# Fitting a nanobody to a sugar-phosphate isomerase

A tyrosine sits right after a proline on one helix of our target, its broad ring among alanines and glutamines. The protein is an RpiB/LacA/LacB family sugar-phosphate isomerase from *Abiotrophia defectiva*, possibly just one domain of it. Nothing here has been assayed: every structure and every effect on binding is a model's prediction.

The target: MKLYITGDHQAQPYLACLKENLNAQPNTFDIEWIDPEEALDPINRYHSLALKTAADPESFGVIIEEFGMASFMIATKTKGLIATTVSDERTAYMSRQHNNAHLITIGPELVSIPQAMRIIKSFLAADYDGGRHQIRVDMLNALC

The starting nanobody: EVQLVESGGGLVQAGGSLRLSCVASGILLEGALHAWYRQPPGNERDWVATILDDLTAYADSVKGRFTVSRDNAKNTLYLQMNSLEPEDTATYYCWDKEYQIWGQGTLVTVSS

Structure prediction before any mutation:
């Protein structure tokens, strides 16, 4: 399964450390780090990642920037994608399990590197529990 | 008063080495994310290296040549710079993420 991760160039010290430590841990995901390129503005970079994630229902996305709010707002405007901004492991897990989220945003101004790693692991470890949640998920997807 | 003070800069020949120091006062370096940046003459400040306890990361341009470390007893951050090149000429700054403060910088000039 594919995991796309990107962030903001201003978070570069944080992203570099997160990358080294995620790559050093055992995982079952094919992680694609999308470099914050100078040629792509943040709005288009976050939107492009959201579109990639929405186009592949077996994929997931993580956006790491400032407080996680701008990327969250951009991701929620992407049709067919449920996204959540998170600052803890439980919210990340439940967003996946109850809401079928495929993209989360994390703010390095709020969340330490070790906690971001725990958040990402919790998000990816959860499976969507369809059943009674599906009606709400369908309504969310119909809004855009 | 929270301060970061860099030292150890100077003039060095290409291929040489320098060790920069960043002494912190008013805060503890242990358990927090710190970074070295550099600003080449006439250019923007570029990220060089990050340290958070035992976790480190380096810009591609300095990997294998630079080493960041910290001495918690001395509350001092270090940057060991080996195999220096003229392109490493810059003012080097240490940075604390929690308080978002910078040191005053120390100038490193690498002559060919």
């Amino acid at each position: 399964m594919k995991l796309y991760i990107t962030g903001d160039h201003q978070a570069q010290p944080y992203l570099a450390c997160l990358k080294e430590n995620l790559n050093a841990q055992p995982n079952t995901f094919d992680i694609e780090w999308i470099d914050p390129e100078e040629a792509l503005d943040p709005i288009n970079r976050y939107h492009s990642l959201a579109l990639k994630t929405a186009a592949d229902p077996e994929s997931f996305g993580v956006i790491i920037e400032e407080f996680g709010m701008a990327s969250f707002m951009i991701a929620t405007k992407t049709k067919g994608l449920i996204a959540t901004t998170v600052s803890d492991e439980r919210t990340a897990y439940m967003s996946r399990q109850h809401n079928n989220a495929h993209l989360i945003t994390i703010g390095p101004e709020l969340v330490s590197i070790p906690q971001a790693m725990r958040i990402i692991k919790s998000f990816l470890a959860a499976d969507y529990d369809g059943g009674r949640h599906q009606i709400r998920v369908d309504m969310l997807n119909a809004l855009c | 008063e929270v301060q970061l003070v860099e030292s150890g800069g100077g003039l060095v020949q290409a291929g040489g080495s320098l060790r920069l120091s960043c002494v912190a006062s008013g805060i503890l370096l242990e358990g927090a994310l710190h970074a070295w940046y550099r600003q080449p003459p006439g250019n923007e400040r570029d990220w060089v290296a990050t340290i958070l306890d035992d976790l480190t990361a380096y810009a591609d341009s300095v990997k294998g040549r630079f080493t960041v470390s910290r001495d918690n007893a001395k509350n001092t951050l270090y940057l060991q710079m080996n195999s220096l090149e003229p392109e490493d000429t810059a003012t080097y700054y240490c940075w604390d993420k929690e308080y978002q403060i910078w040191g005053q910088g120390t100038l490193v000039t690498v002559s060919s």

Residues are numbered sequentially along each chain, not by an antibody scheme. Mutations are always in the binder and are made on the template, meaning the best design so far. The first template is the starting nanobody, which the model cannot place on the target with confidence.

## The three binding loops

True or false: L33F in CDR1, together with T50Y in CDR2, makes a weaker binder? True, as predicted, so the template stays. Both mutations add aromatic bulk, but neither version settles into a reliable pose, so no contacts explain the drop.

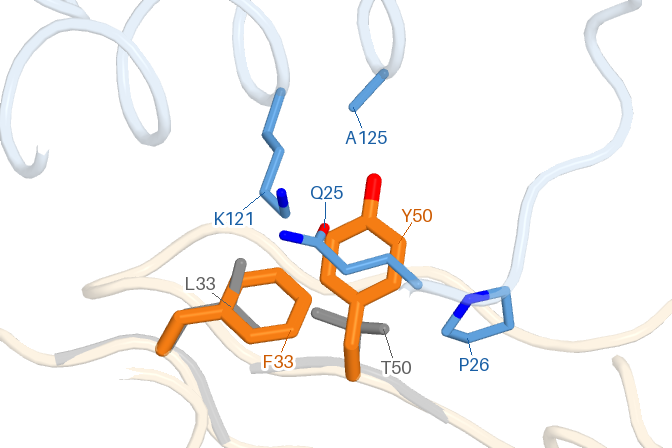
T50Y and L33F near the target's Gln25, Pro26, Lys121 and Ala125, with the old binder laid onto the new pose; old side chains are gray, new ones orange and target residues blue. The close-ups each come from a single predicted structure, whose polar contacts are dashed; the description keeps to bonds found in a majority of the models.

Do L28I in CDR1 and K97W in CDR3 reduce affinity? No, they raise the predicted affinity, and this design becomes the template. A pose emerges, with the binder's Trp97 against the target's Ala11, Tyr14 and Pro108, while Ile28 makes no consistent contact. A flat indole plausibly suits that largely nonpolar patch better than a charged lysine, though this design cannot separate the two mutations.

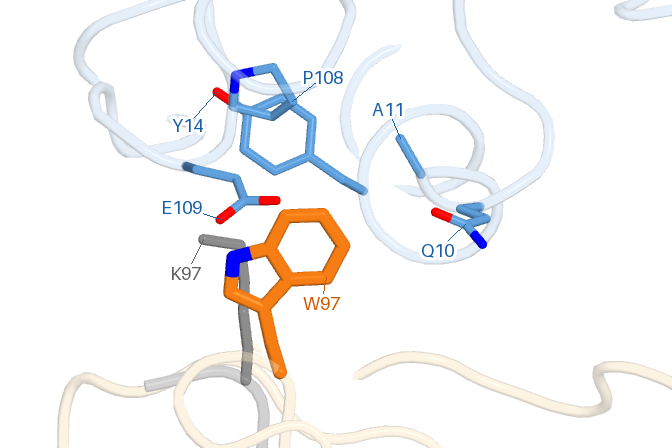
K97W with the target's Gln10, Ala11, Tyr14, Pro108 and Glu109.

## Around the target's Ile113

Does L52S in CDR2 bind more tightly or more loosely than the template? More tightly, the model says, so Ser52 is carried forward. Like the leucine, it touches the target's Ile113, but its surroundings shift. The binder's Asp53 now meets Pro114, and its Thr56 forms a backbone hydrogen bond to Asn21. Meanwhile the binder's Ala35 and Tyr37 lose Pro13, and its Trp47 loses Gln12. The smaller side chain may let CDR2 settle closer.

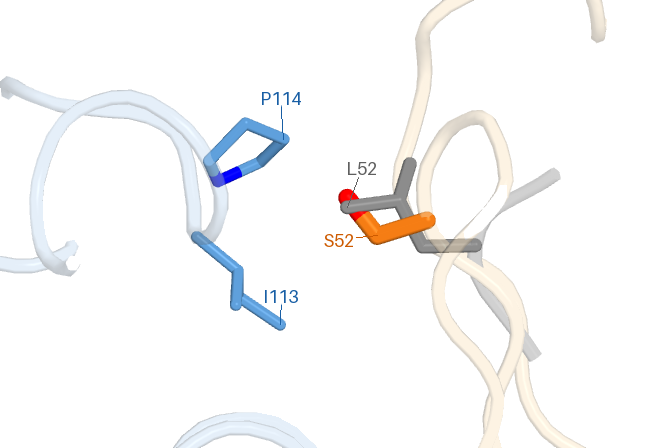
L52S with the target's Ile113 and Pro114.

Does the L33V variant bind more tightly? No, predicted binding is far weaker. In the template, the binder's Leu33 rests against the target's Tyr14 and Ile113; with valine, no dependable pose remains. Valine is hydrophobic too, but probably too short to reach both.

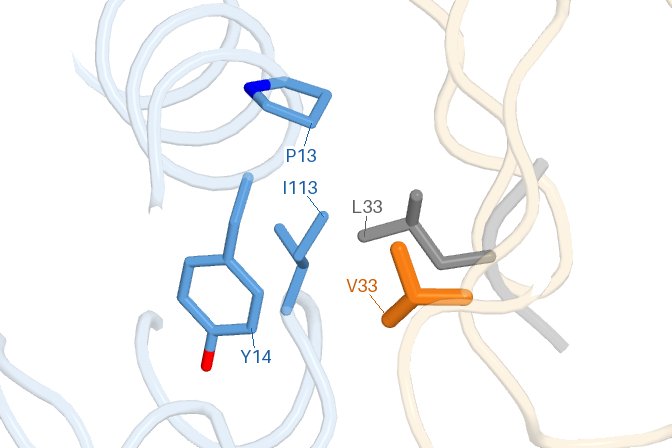
L33V with the target's Pro13, Tyr14 and Ile113.

What should we expect from L55E in CDR2 combined with W97K? Much weaker predicted binding. The binder's Leu55 lies against the target's Asn21, Ile113 and Pro114, and Trp97 covers the Tyr14 patch. Putting charges at both mostly nonpolar contacts leaves the model unsure of the pose, and either mutation could be responsible.

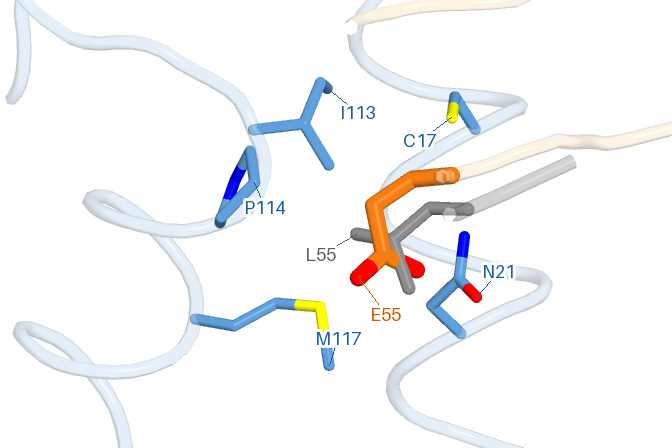
L55E with the target's Cys17, Asn21, Ile113, Pro114 and Met117.

## Along the helix at the target's Glu20

Is it correct that Y58R in CDR2 outperforms the template? No, the two are predicted to be on par, and the template stays. The binder's Tyr58 only grazes the target's Glu20, and arginine does the same, forming no salt bridge despite the opposite charges. The binder's Thr50 also loses its packing against Pro13, at no evident net cost.

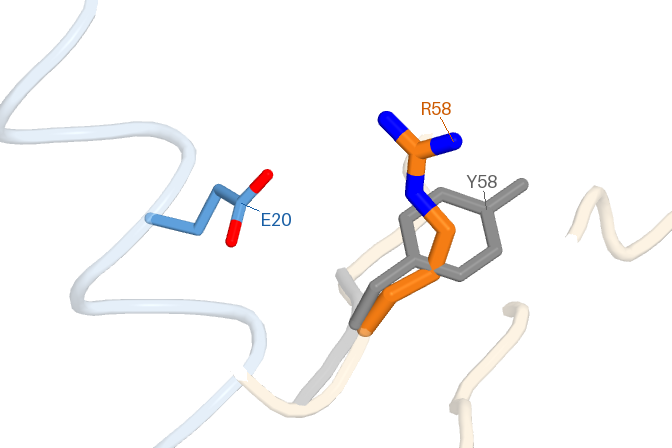
Y58R with the target's Glu20.

True or false: A57L, one residue earlier, weakens binding? True, and the predicted loss is large. The binder's Ala57 fits against the target's Cys17 and Glu20, whereas the leucine variant has no convincing pose. The helix probably comes too close here to admit much more than a methyl group.

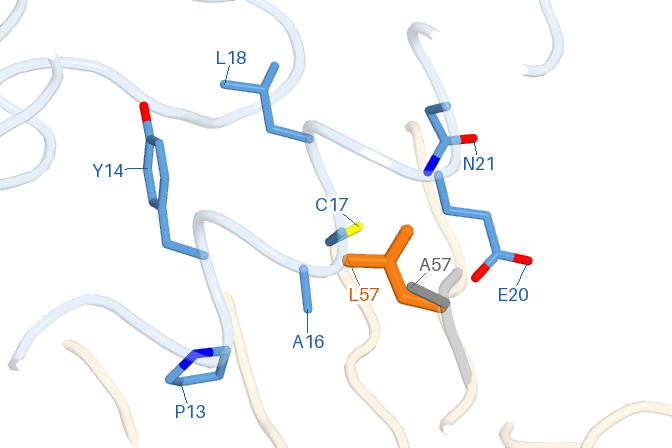
A57L laid onto the earlier design's pose, with the target's Pro13, Tyr14, Ala16, Cys17, Leu18, Glu20 and Asn21.

## Between the target's Tyr14 and Pro114

Do L33M and S52D together reduce affinity? No, the computed affinity stays about the same, and neither is kept. The binder's Met33 retains the target's Tyr14 and Ile113 and adds Pro13. Asp52 still touches Ile113, now hydrogen-bonding to its backbone, and also reaches Pro114. However, the binder's Asp53 loses Pro114 and its Trp97 loses Tyr14, so gains and losses may cancel.

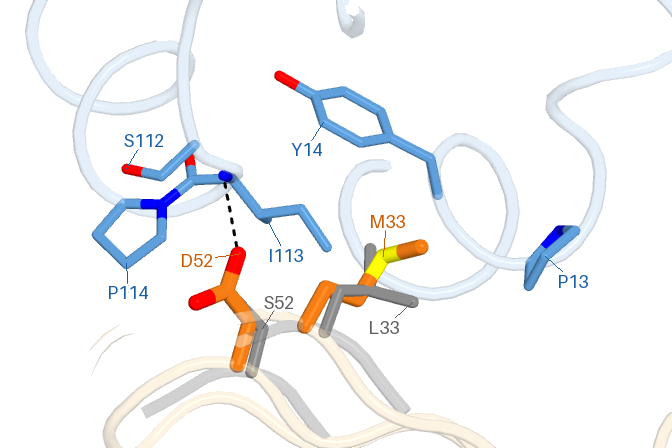
L33M and S52D with the target's Pro13, Tyr14, Ser112, Ile113 and Pro114.

Is L33G a tighter or a looser binder? Far looser, by prediction, with no trustworthy pose. Glycine leaves no side chain to span the target's Tyr14 and Ile113, which fits the idea that this position needs hydrophobic reach.

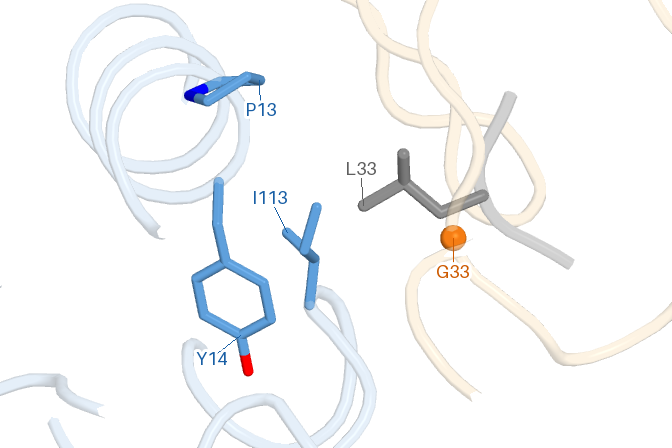
L33G with the target's Pro13, Tyr14 and Ile113.

Does S52G bind more tightly than the template? No, modelled binding is much weaker, and the pose becomes uncertain. Trimming leucine to serine helped, but smaller is not always better. Glycine gives up the side chain beside the target's Ile113 and may also make CDR2 too flexible.

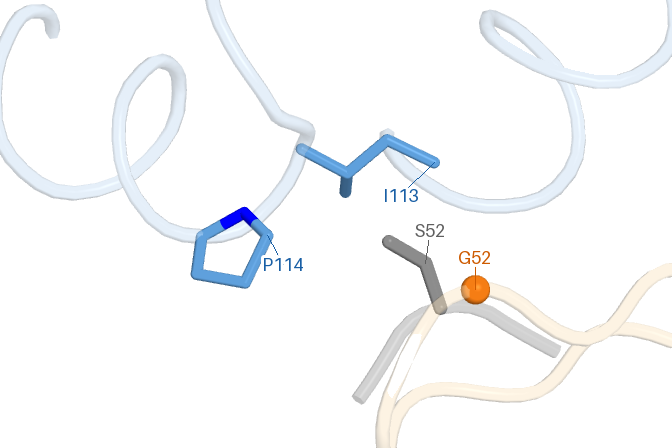
S52G with the target's Ile113 and Pro114.

What would you expect L55I to do, if anything? It sharply weakens predicted binding. The binder's Leu55 nestles among the target's Asn21, Ile113 and Pro114, yet its isomer yields no reliable pose. Isoleucine branches closer to the backbone, so shape appears to matter here as well as hydrophobicity.

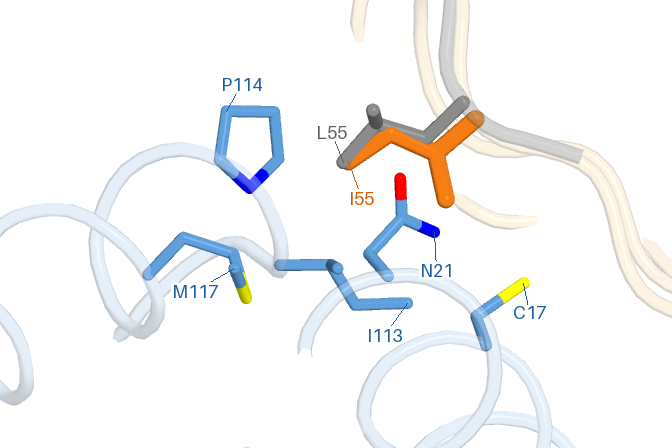
L55I with the target's Cys17, Asn21, Ile113, Pro114 and Met117.

Is it fair to say that L33R beats the template? No, it is predicted to fall far short, and the model can no longer place it confidently. Arginine has the length that valine and glycine lack, but it probably pushes a charge between the target's Tyr14 and Ile113, where leucine and methionine offer nonpolar surface.

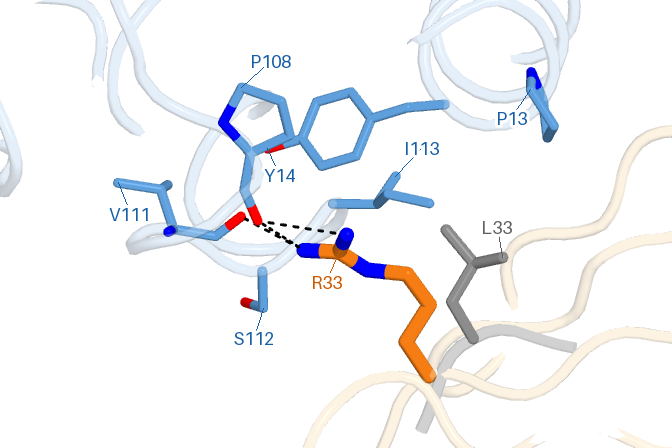
L33R with the target's Pro13, Tyr14, Pro108, Val111, Ser112 and Ile113.

True or false: W97Y makes the nanobody a weaker binder? True, far weaker in the model. The contacts that tryptophan makes with the target's Ala11, Tyr14 and Pro108 give way to an unresolved pose. This mutation tests position 97 alone, and it suggests that an aromatic ring is not sufficient. Tyrosine is narrower and ends in a hydroxyl that may suit the patch poorly.

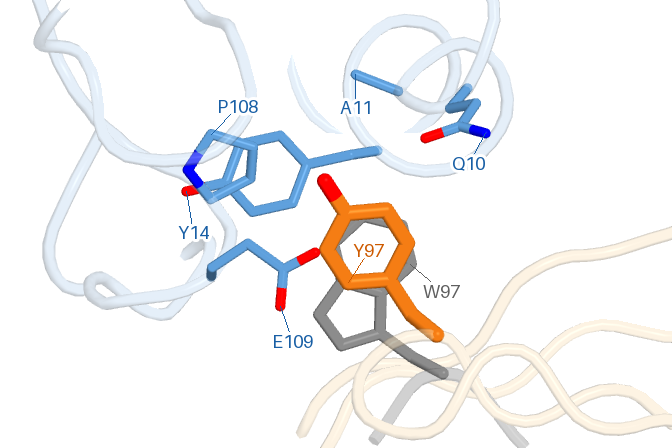
W97Y with the target's Gln10, Ala11, Tyr14, Pro108 and Glu109.

Do T50L and S52L reduce affinity? Yes, the predicted drop is large, and no firm pose survives. The binder's Thr50 hydrogen-bonds to the backbone of the target's Pro13 and sits against Pro13 and Cys17, while Ser52 touches Ile113. The leucines remove both hydroxyls and add bulk. An earlier template held a pose with Leu52, which casts suspicion on T50L, but that mutation is not tested alone.

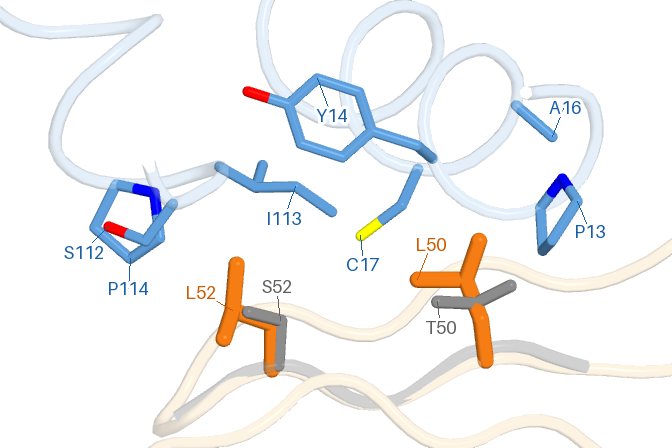
T50L and S52L laid onto the earlier design's pose, with the target's Pro13, Tyr14, Ala16, Cys17, Ser112, Ile113 and Pro114.

## CDR3 and the target's loop at Pro108

Does Q100K bind more tightly or more loosely? Much more tightly, by prediction, and it becomes the template. The binder's Gln100 has no lasting contact, whereas lysine forms a salt bridge with the target's Glu109. The binder's Trp97 also gains Pro13 and Glu109, and its Trp47 regains Gln12. The charge pair may anchor CDR3 and help seat both tryptophans.

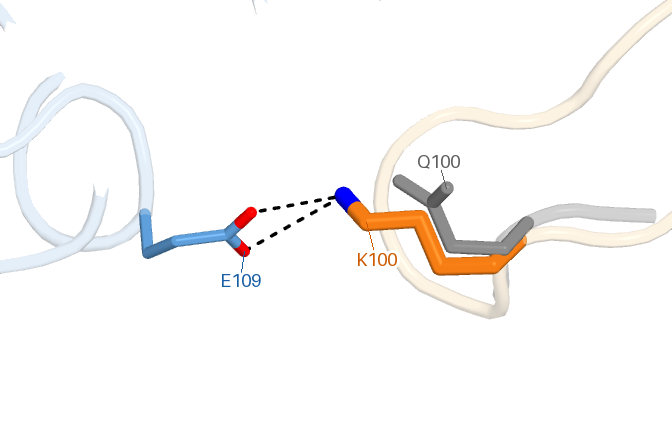
Q100K with the target's Glu109.

Does W97M bind more tightly than this new template? No, predicted binding is weaker, so tryptophan stays. Methionine keeps the target's Tyr14 and Pro108 but loses Ala11, Pro13 and Glu109. The binder's Ala35 picks up Pro13, evidently not enough to compensate. A slim, flexible chain seems unable to cover what the indole does.

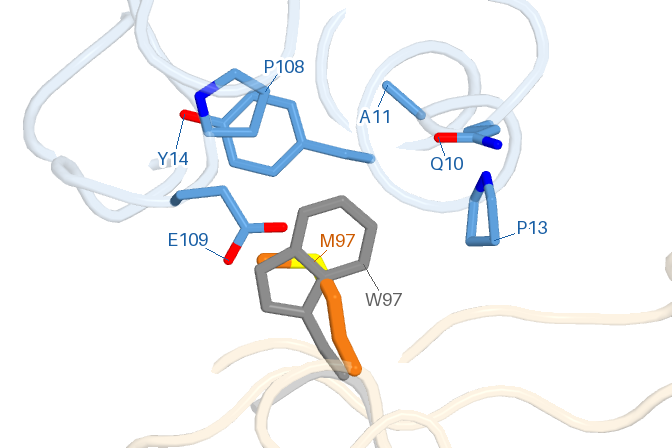
W97M with the target's Gln10, Ala11, Pro13, Tyr14, Pro108 and Glu109.

## The whole interface

The best design carries L28I, L52S, K97W and Q100K. It is predicted to bind far better than the starting nanobody, though its modelled interface is only moderately confident.

Its sequence: EVQLVESGGGLVQAGGSLRLSCVASGIILEGALHAWYRQPPGNERDWVATISDDLTAYADSVKGRFTVSRDNAKNTLYLQMNSLEPEDTATYYCWDWEYKIWGQGTLVTVSS

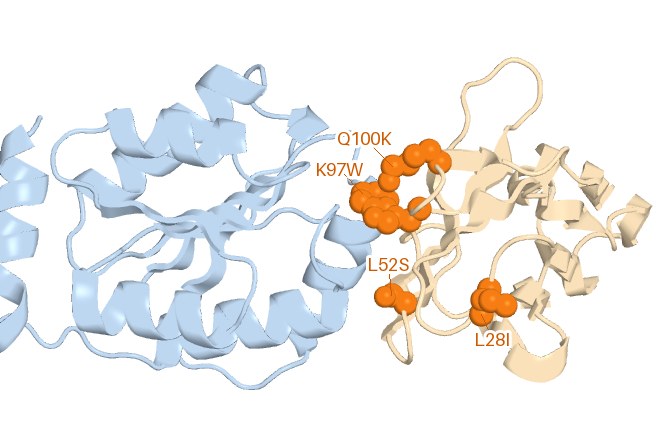
The final complex, with the target pale blue, the binder pale orange and the side chains that differ from the start as orange spheres.

The predictions favor a closely fitted hydrophobic center. On the binder, that means tryptophan at 97 over the target's Tyr14 and Pro108, and leucine at 33 spanning Tyr14 and Ile113, with methionine tolerated alongside S52D. Leucine at 55 covers Ile113 and Pro114.

Around that center, they favor small side chains in CDR2: serine at 52, alanine at 57 and probably threonine at 50, with its hydrogen bond to the target's Pro13 backbone. At the edges, the binder's Lys100 pairs with Glu109. Its framework adds a salt bridge from Lys63 to Glu20 and rests Trp47 on Gln12, Pro13 and Ala16, though neither residue is tested by mutation.

The changes to avoid, going by these predictions, are short or charged side chains at 33, glycine at 52, added bulk at 57, and even conservative-looking swaps at 55 and 97.